Biochemist: The target is a YggU-like protein from Sordariomycetes, possibly a single domain of it. The site spans several strands, their neighbouring loops and a short stretch of helix.

The target sequence is: MSARALWYVAATKKSAKNILYMHCNVKPGASKNREGITSVNDEAVEICVAAQAREGEANKAVIRVLSEVLDLPKSDLQITQGLKSRNKTVAAVGSWVNSGEEECLKRARECLDKAMENS

The starting binder, a nanobody numbered sequentially along its chain, is: EVQLVESGGGLVQPGGSLRLSCAASGFTFDEYAMSWVRQAPGKGLEWIGVILGHIVLNYNPSLKSLVTISRDNSKNTLYLQMNSLRAEDTATYYCAREQNDYSFSDDDDDYIWGQGTTVTVSS

Predicted complex (target, then binder):
């Protein structure tokens, strides 16, 4: 399987939740008011966070940015890999993630693309 | 060196409550989904629920009114709160670390299991 920026895992009996996964590459930026999505390519969502990348604060910034861009509550977002790495995997559940794989992936991409246009 | 150690089991009266703990070491606890499973004497394994980070993904429908799964990532500890216990809840309770693939399939080959803690519900 090749790397992907976004992928979807359908609910099972065990999980009971549909999950959107996002591979994010996180780079420090100049200031807090410039945090956001800088690009989306086939392998990663590129995210800029505040220049001082302290452990935990960068992770909070990633969740905040994605929560705002995707219109999902922070409680529905979880970093599942890369807590101490610039390359992170983020899981999202709930809301429009439940609209089916095709619609979920389409909407996620549209939200991310719109965020790049507004930055 | 991945280790899971359950504790908090013991004898409790019907209607009582008990909180089980699972201490994790040897891996980045925050990044793994974790499960609780139980086995009553002479019975097969019965899955209780799964938590991914702070998100509980599911509970076994038969048990969801009796149990609450939580975790404290600062203490690398998984919890199972059990209330309104009945004699049929007598079992050995295990925590498990879920598979790396995040599919949550029924294939259990890559689970890491603890040693278990025994709960006995009896007058």
């Amino acid at each position: 399987m090749s790397a992907r920026a976004l992928w979807y895992v359908a609910a099972t009996k065990k999980s009971a939740k549909n999950i959107l996964y996002m591979h994010c590459n996180v780079k420090p930026g100049a200031s807090k008011n410039r945090e956001g999505i800088t690009s989306v390519n086939d392998e990663a969502v590129e995210i800029c966070v505040a220049a001082q990348a302290r452990e935990g604060e960068a992770n909070k910034a990633v969740i905040r940015v994605l929560s705002e861009v995707l219109d999902l509550p922070k409680s529905d977002l979880q970093i599942t890999q890369g807590l101490k790495s610039r390359n992170k995997t983020v899981a999202a559940v709930g809301s429009w993630v439940n609209s089916g794989e095709e619609e979920c992936l389409k909407r996620a991409r549209e939200c991310l693309d719109k965020a790049m246009e507004n930055s | 060196e991945v280790q899971l150690v359950e504790s908090g089991g013991g004898l409790v009266q019907p209607g009582g409550s008990l909180r089980l703990s699972c201490a994790a070491s040897g891996f980045t606890f925050d990044e793994y989904a974790m499960s609780w499973v139980r086995q009553a004497p002479g019975k097969g394994l019965e899955w209780i629920g799964v938590i991914l980070g702070h998100i509980v993904l599911n509970y076994n429908p038969s048990l969801k009114s009796l149990v609450t799964i939580s975790r404290d990532n600062s203490k690398n500890t998984l919890y199972l709160q059990m209330n309104s216990l009945r004699a049929e809840d007598t079992a050995t309770y295990y925590c498990a670390r879920e598979q790396n693939d995040y599919s949550f399939s029924d294939d259990d080959d890559d689970y890491i299991w603890g040693q278990g803690t025994t709960v006995t519900v009896s007058s």

Structural biologist: Every structure and outcome here is a computational prediction, not a measurement. Each step mutates the incumbent, the best binder so far, and only improvements carry forward.

Biochemist: In CDR2, N58 hydrogen-bonds to the backbone of target K13 and K14 and rests against S15 and A16. Is N58D better, worse or equivalent?

Structural biologist: Predicted to be worse, with no reliable pose. Aspartate lacks asparagine's hydrogen-bond donor, which this target loop probably needs.

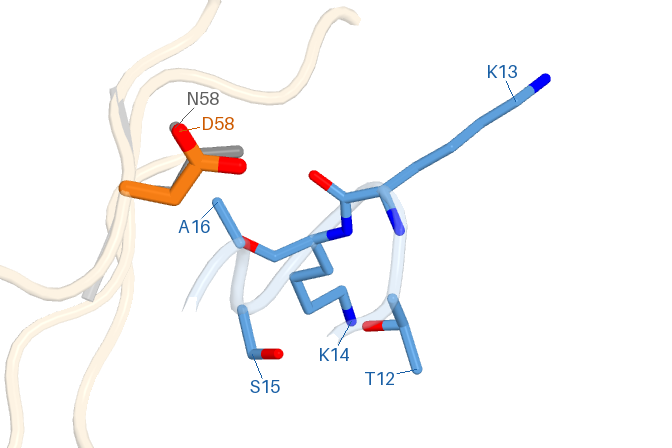
N58D overlaid on the incumbent's pose near target K13 to A16, with the old side chain gray, the new orange and target residues blue. The close-ups each come from a single predicted structure, whose polar contacts are dashed; the text follows the consensus of the predictions, so the two can differ.

Biochemist: V56 in CDR2 grazes target K17. Does V56D make the binder less effective?

Structural biologist: Yes, less effective in the model. Its placement is uncertain, and so faint a contact doesn't explain the loss.

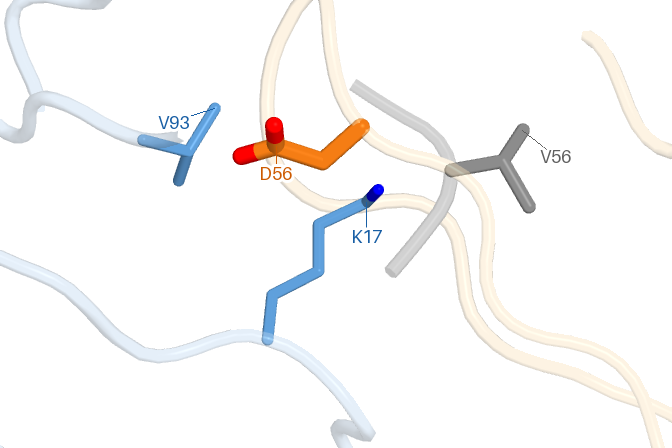
V56D overlaid on the incumbent's pose near target K17 and V93.

Biochemist: In CDR2, G53 and V56 brush target Q78 and K17 respectively. In CDR3, E98 forms a salt bridge with target K14, and F104 lies against K14 and S15. Is binding better with G53R, V56Y, E98D and F104N?

Structural biologist: No, it is computed to be worse, without a dependable pose. Shortening the acid or removing the ring could contribute, but neither is isolated.

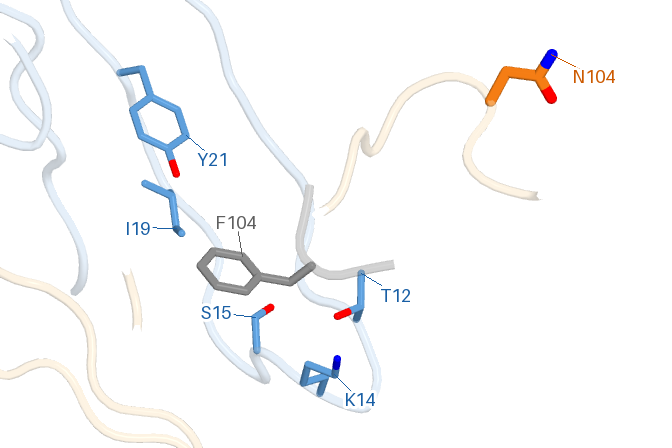
F104N overlaid on the incumbent's pose near target K14, S15 and I19.

Biochemist: N100 in CDR3 just reaches target Q81. How does N100Q compare?

Structural biologist: Predicted binding is about the same, so the incumbent stays. The pose is unresolved, but a longer amide at a marginal contact plausibly changes little.

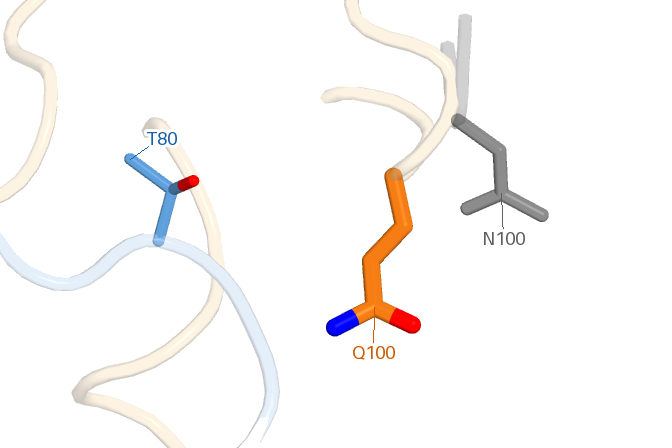
N100Q near target T80.

Biochemist: D30 in CDR1 touches target L83. In CDR2, L52 meets target T80, and L57 meets S15, K17 and I19. Y102 in CDR3 contacts target Y21, T80 and Q81, hydrogen-bonding to T80's backbone. Do D30F, L52H, L57Y and Y102W weaken binding?

Structural biologist: Yes, as modelled, and no clear pose emerges. The larger rings may crowd the interface.

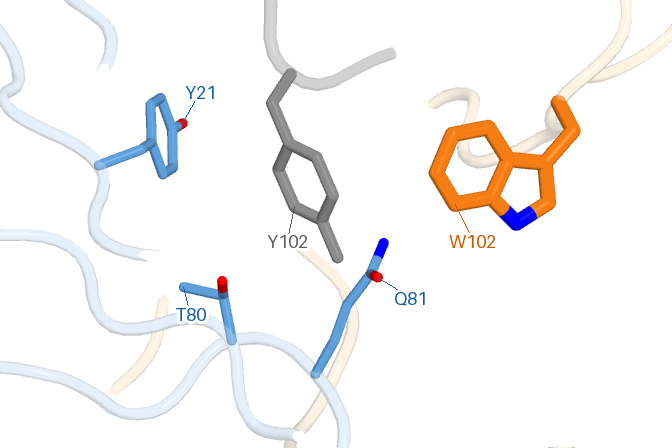
Y102W overlaid on the incumbent's pose near target Y21, T80 and Q81.

Biochemist: L57I and Y102L alter two of those same contacts, while S103R replaces a CDR3 serine that skims target T12. Is binding better?

Structural biologist: No, it is expected to be worse, with the placement unsettled. Losing the tyrosine's ring and hydroxyl is one possible cause.

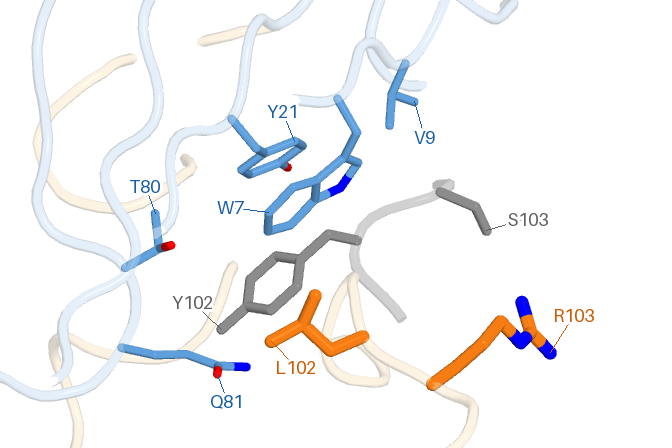
Y102L and S103R overlaid on the incumbent's pose near target W7, Y21 and Q81.

Biochemist: D30 rests on target L83, L57 on target S15, K17 and I19, and D108 in CDR3 has no lasting partner. Evaluate D30Y, L57Q and D108E: better, worse or equivalent?

Structural biologist: A better predicted binder, and the new incumbent. Y30 lies against target L83 and hydrogen-bonds to its backbone, while Q57 and E108 make no stable contact. Binder I55 gains a backbone hydrogen bond to target K17 and V56 meets target S15, though L52 leaves target T80. Tyrosine's combination of ring and hydroxyl may help, but its share cannot be separated.

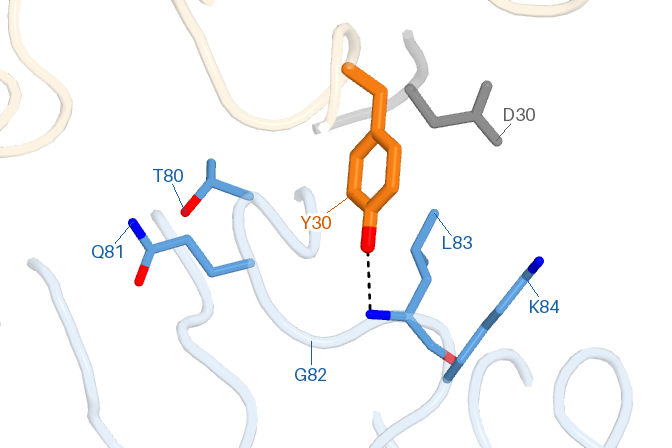
D30Y near target Q81, G82 and L83.

Biochemist: E31 in CDR1 touches target Q81 and hydrogen-bonds to G82's backbone. I55 in CDR2 has that K17 bond and contacts target Q78 and V93, while F104 meets target S15. Do E31A, I55L and F104I make the binder less effective?

Structural biologist: Yes, by prediction, leaving no trustworthy pose. Alanine cannot keep the glutamate's hydrogen bond, and the reshaped hydrophobic side chains may fit less well.

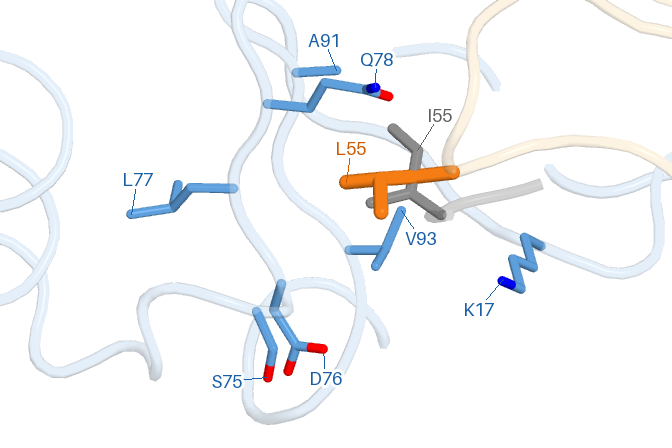
I55L near target K17, D76, Q78 and V93.

Biochemist: V50 in CDR2 and E98 now only graze target K14, Q57 has no steady partner, and D101 in CDR3 brushes target M1. Is binding better with V50I, Q57L, E98P and D101L?

Structural biologist: Yes, modelled binding improves, and all four carry forward. I50 meets target S15 and L101 meets Q81, while P98 makes no lasting contact. The restored L57 covers target S15, K17 and I19 and pairs its backbone with A16's. Binder Y30 and L52 reach target T80, and Y102 reaches target W7, although binder E31, H54 and I55 lose hydrogen bonds. Broader packing probably outweighs those losses.

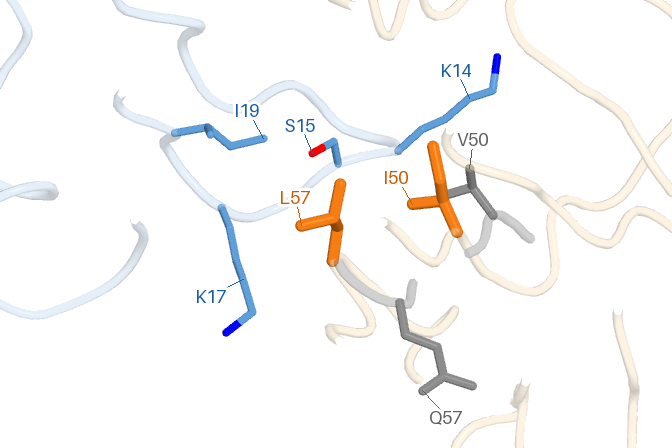
Q57L and V50I near target K14, S15, K17 and I19.

Biochemist: E31 still touches target Q81, while L57 and N58 hold the target loop from K13 to K17. How do E31T, L57K and N58K compare?

Structural biologist: Far worse in the predictions, with no settled pose. The lysines may disrupt packing and hydrogen bonds while repelling an already lysine-rich loop.

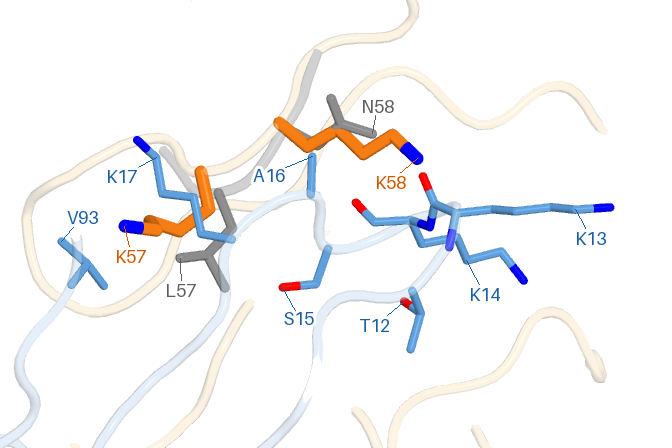
L57K and N58K overlaid on the incumbent's pose near target K13, K14 and K17.

Biochemist: In CDR2, I50 contacts target S15, L52 contacts T80, and I55 contacts D76 and V93. Do I50L, L52Q and I55T weaken binding?

Structural biologist: Yes, computed binding is much weaker, and the placement is unclear. Making two hydrophobic contacts more polar may erode this loop's packing.

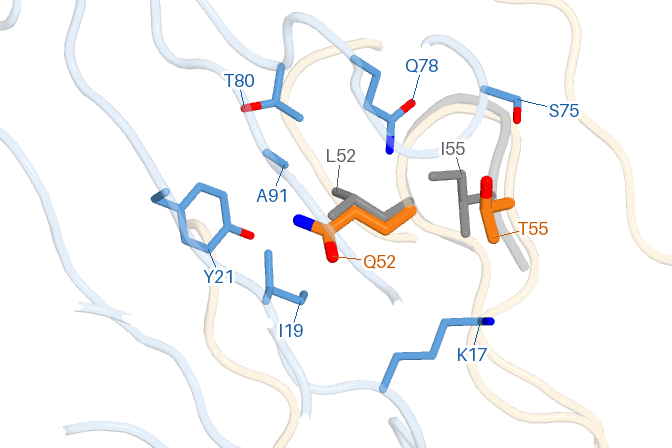
L52Q and I55T overlaid on the incumbent's pose near target I19, Q78 and T80.

Biochemist: Y102 now sits against target W7 and Y21 and hydrogen-bonds to Q81, which E31 also touches. S105 in CDR3 skims target K14. Is binding better with E31D, Y102E and S105G?

Structural biologist: No, it is predicted to be far worse, without a reliable pose. Glutamate is probably a poor substitute for a ring between aromatic neighbours, and glycine may loosen CDR3.

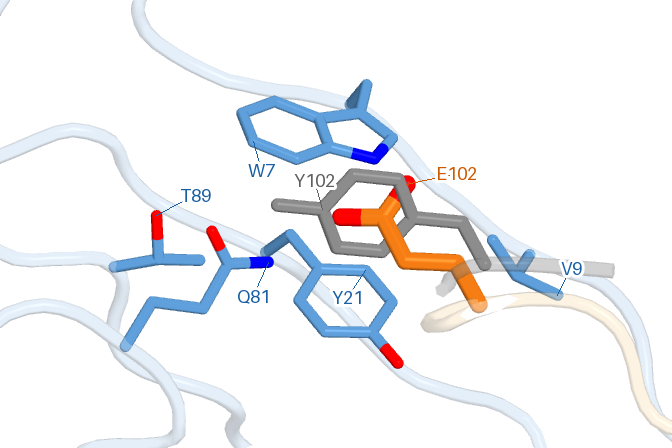
Y102E near target W7, Y21 and Q81.

Biochemist: At those same positions and contacts, are E31L, Y102R and S105N better, worse or equivalent?

Structural biologist: Far worse as modelled, again with uncertain placement. With either charge faring badly, position 102 seems to prefer a neutral ring, though the accompanying mutations cloud that inference.

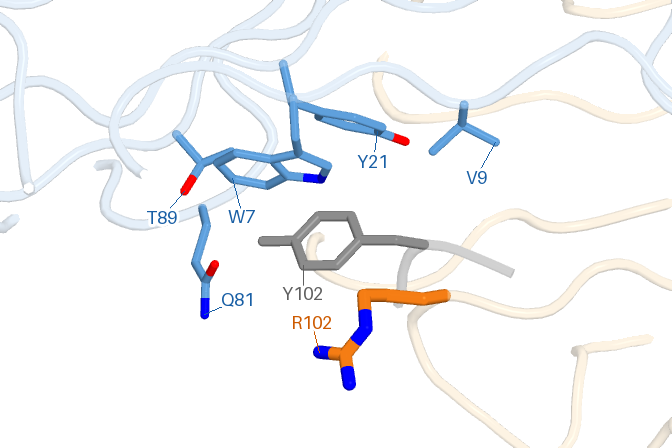
Y102R near target W7, Y21 and T89.

Biochemist: Y30 contacts target T80 and L83 and bonds to the G82 and L83 backbone. N58 bonds to target K13 and K14, and L101 touches Q81. F104 covers target V9, S15 and I19, its backbone bonding to T12. Do Y30N, N58D, L101P and F104Y make the binder less effective?

Structural biologist: Yes, far less by prediction, with no dependable pose. N58D was already unfavorable alone; lost packing or a proline-constrained CDR3 may add to the damage.

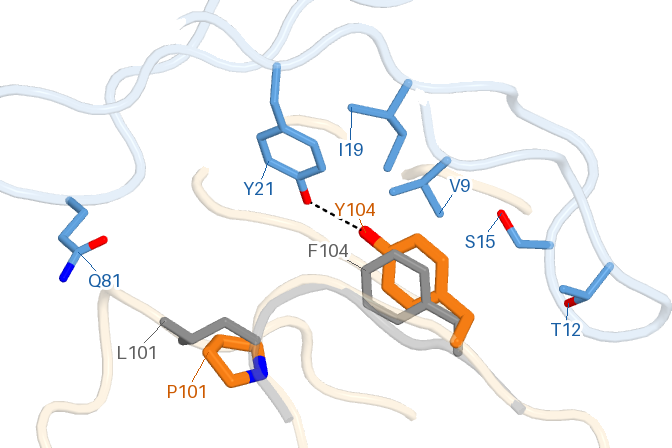
F104Y and L101P near target V9, S15, I19 and Q81.

Biochemist: E108 in CDR3 has no stable target contact. Is binding better with E108D?

Structural biologist: Yes, predicted binding is far better, making this the incumbent. D108 forms a salt bridge with target K14, which I50 now also touches. L57's backbone bond shifts from target A16 to K17, and Y30 leaves target T80. The shorter acid probably positions its charge better. It had no steady partner in the starting binder, where E98 paired with target K14, so its benefit appears to depend on context.

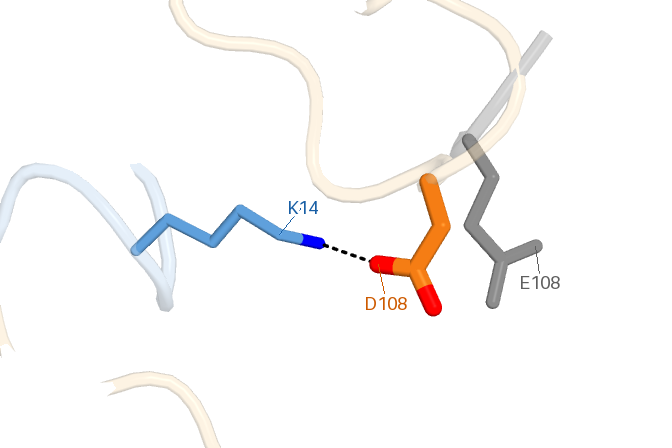
E108D near target K14.

Biochemist: L52 touches target T80 and bonds through its backbone to Q78. In CDR3, S105 grazes target K14 and Y111 leans on it. How do L52V, S105N and Y111F compare?

Structural biologist: Much worse in the model, with the pose unresolved. Valine may be too short to reach target T80, and the other mutations may disturb K14's surroundings.

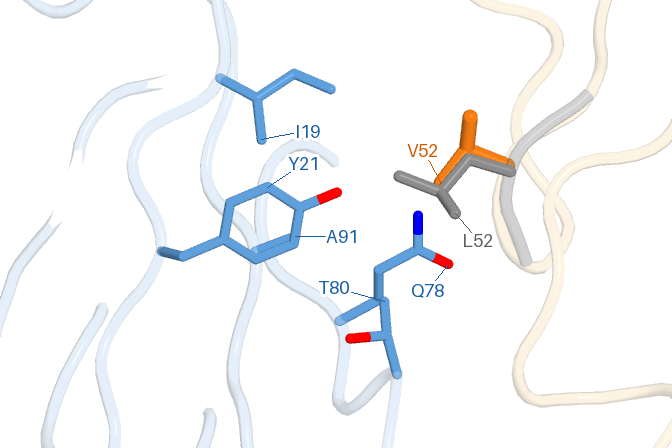
L52V overlaid on the incumbent's pose near target Q78 and T80.

Biochemist: L57 covers target S15, K17 and I19, and L101 meets Q81. Y102 contacts target W7, Y21 and T89 and hydrogen-bonds to Q81. Do L57Y, L101T and Y102L weaken binding?

Structural biologist: Yes, it is expected to be far weaker. Y57 keeps target K17 and I19 and hydrogen-bonds to Q78, but loses S15 and the backbone bond. T101 hydrogen-bonds to target Q81. L102 touches target W7, Y21 and Q81, losing T89 and its hydrogen bond, and F104 leaves target V9. The new polar contacts apparently cannot repay those losses.

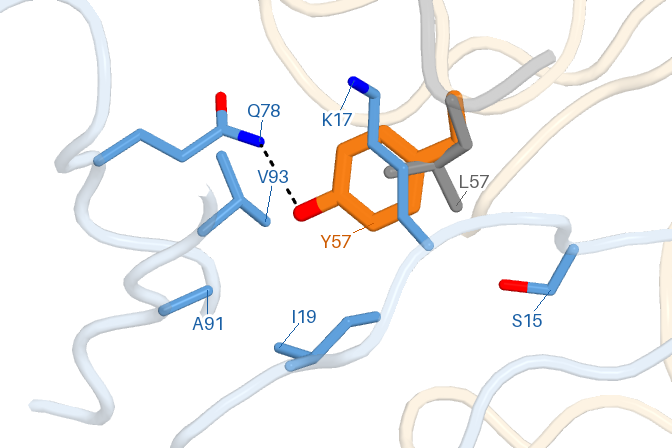
L57Y near target K17, I19 and Q78.

Biochemist: N58 and CDR3's D106 both hydrogen-bond to the backbone of target K13 and K14, while D107 brushes K14. Is binding better with N58L, D106W and D107E?

Structural biologist: No, it is computed to be far worse, with no clear pose. Leucine's side chain cannot hydrogen-bond, and tryptophan may be too bulky beside this loop.

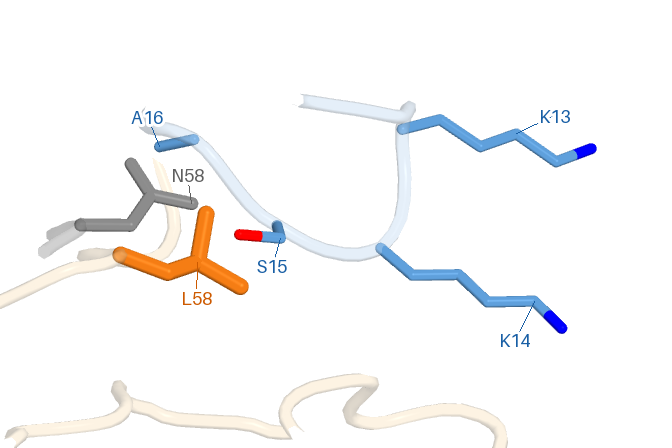
N58L near target K13, K14, S15 and A16.

Biochemist: Which design ranks best overall?

Structural biologist: The incumbent after E108D, predicted to bind far better than the start, with a confidently modelled interface. It carries D30Y, V50I, E98P and D101L, with L57 and D108 back as they began.

Its sequence is: EVQLVESGGGLVQPGGSLRLSCAASGFTFYEYAMSWVRQAPGKGLEWIGIILGHIVLNYNPSLKSLVTISRDNSKNTLYLQMNSLRAEDTATYYCARPQNLYSFSDDDDDYIWGQGTTVTVSS

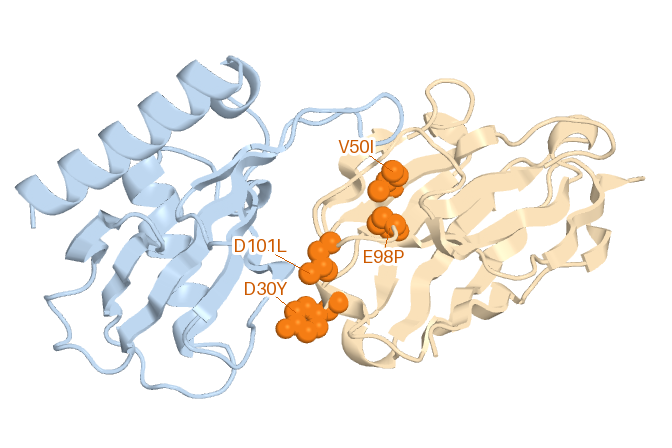
The final complex, with the target pale blue, the binder pale orange and side chains differing from the start as orange spheres.

Biochemist: What does this target want from a binder?

Structural biologist: Around target K13 and K14, the predictions favor closely fitted polar groups: binder N58 and D106 for backbone hydrogen bonds, and D108 for the salt bridge, with I50 and Y111 against K14. Single mutations support N58 and D108; the rest is inferred from contacts and grouped mutations.

Across the strands and their edges, they favor aliphatic side chains at binder L52, I55, L57 and L101. They also favor rings: Y102 against target W7 and Y21, F104 against target V9 and I19, and Y30 at the target's G82 and L83 loop.

They disfavor aspartate at binder position 56, charges at 58 or 102, added lysines facing the lysine-rich loop, and trading well-fitted packing for polar contacts.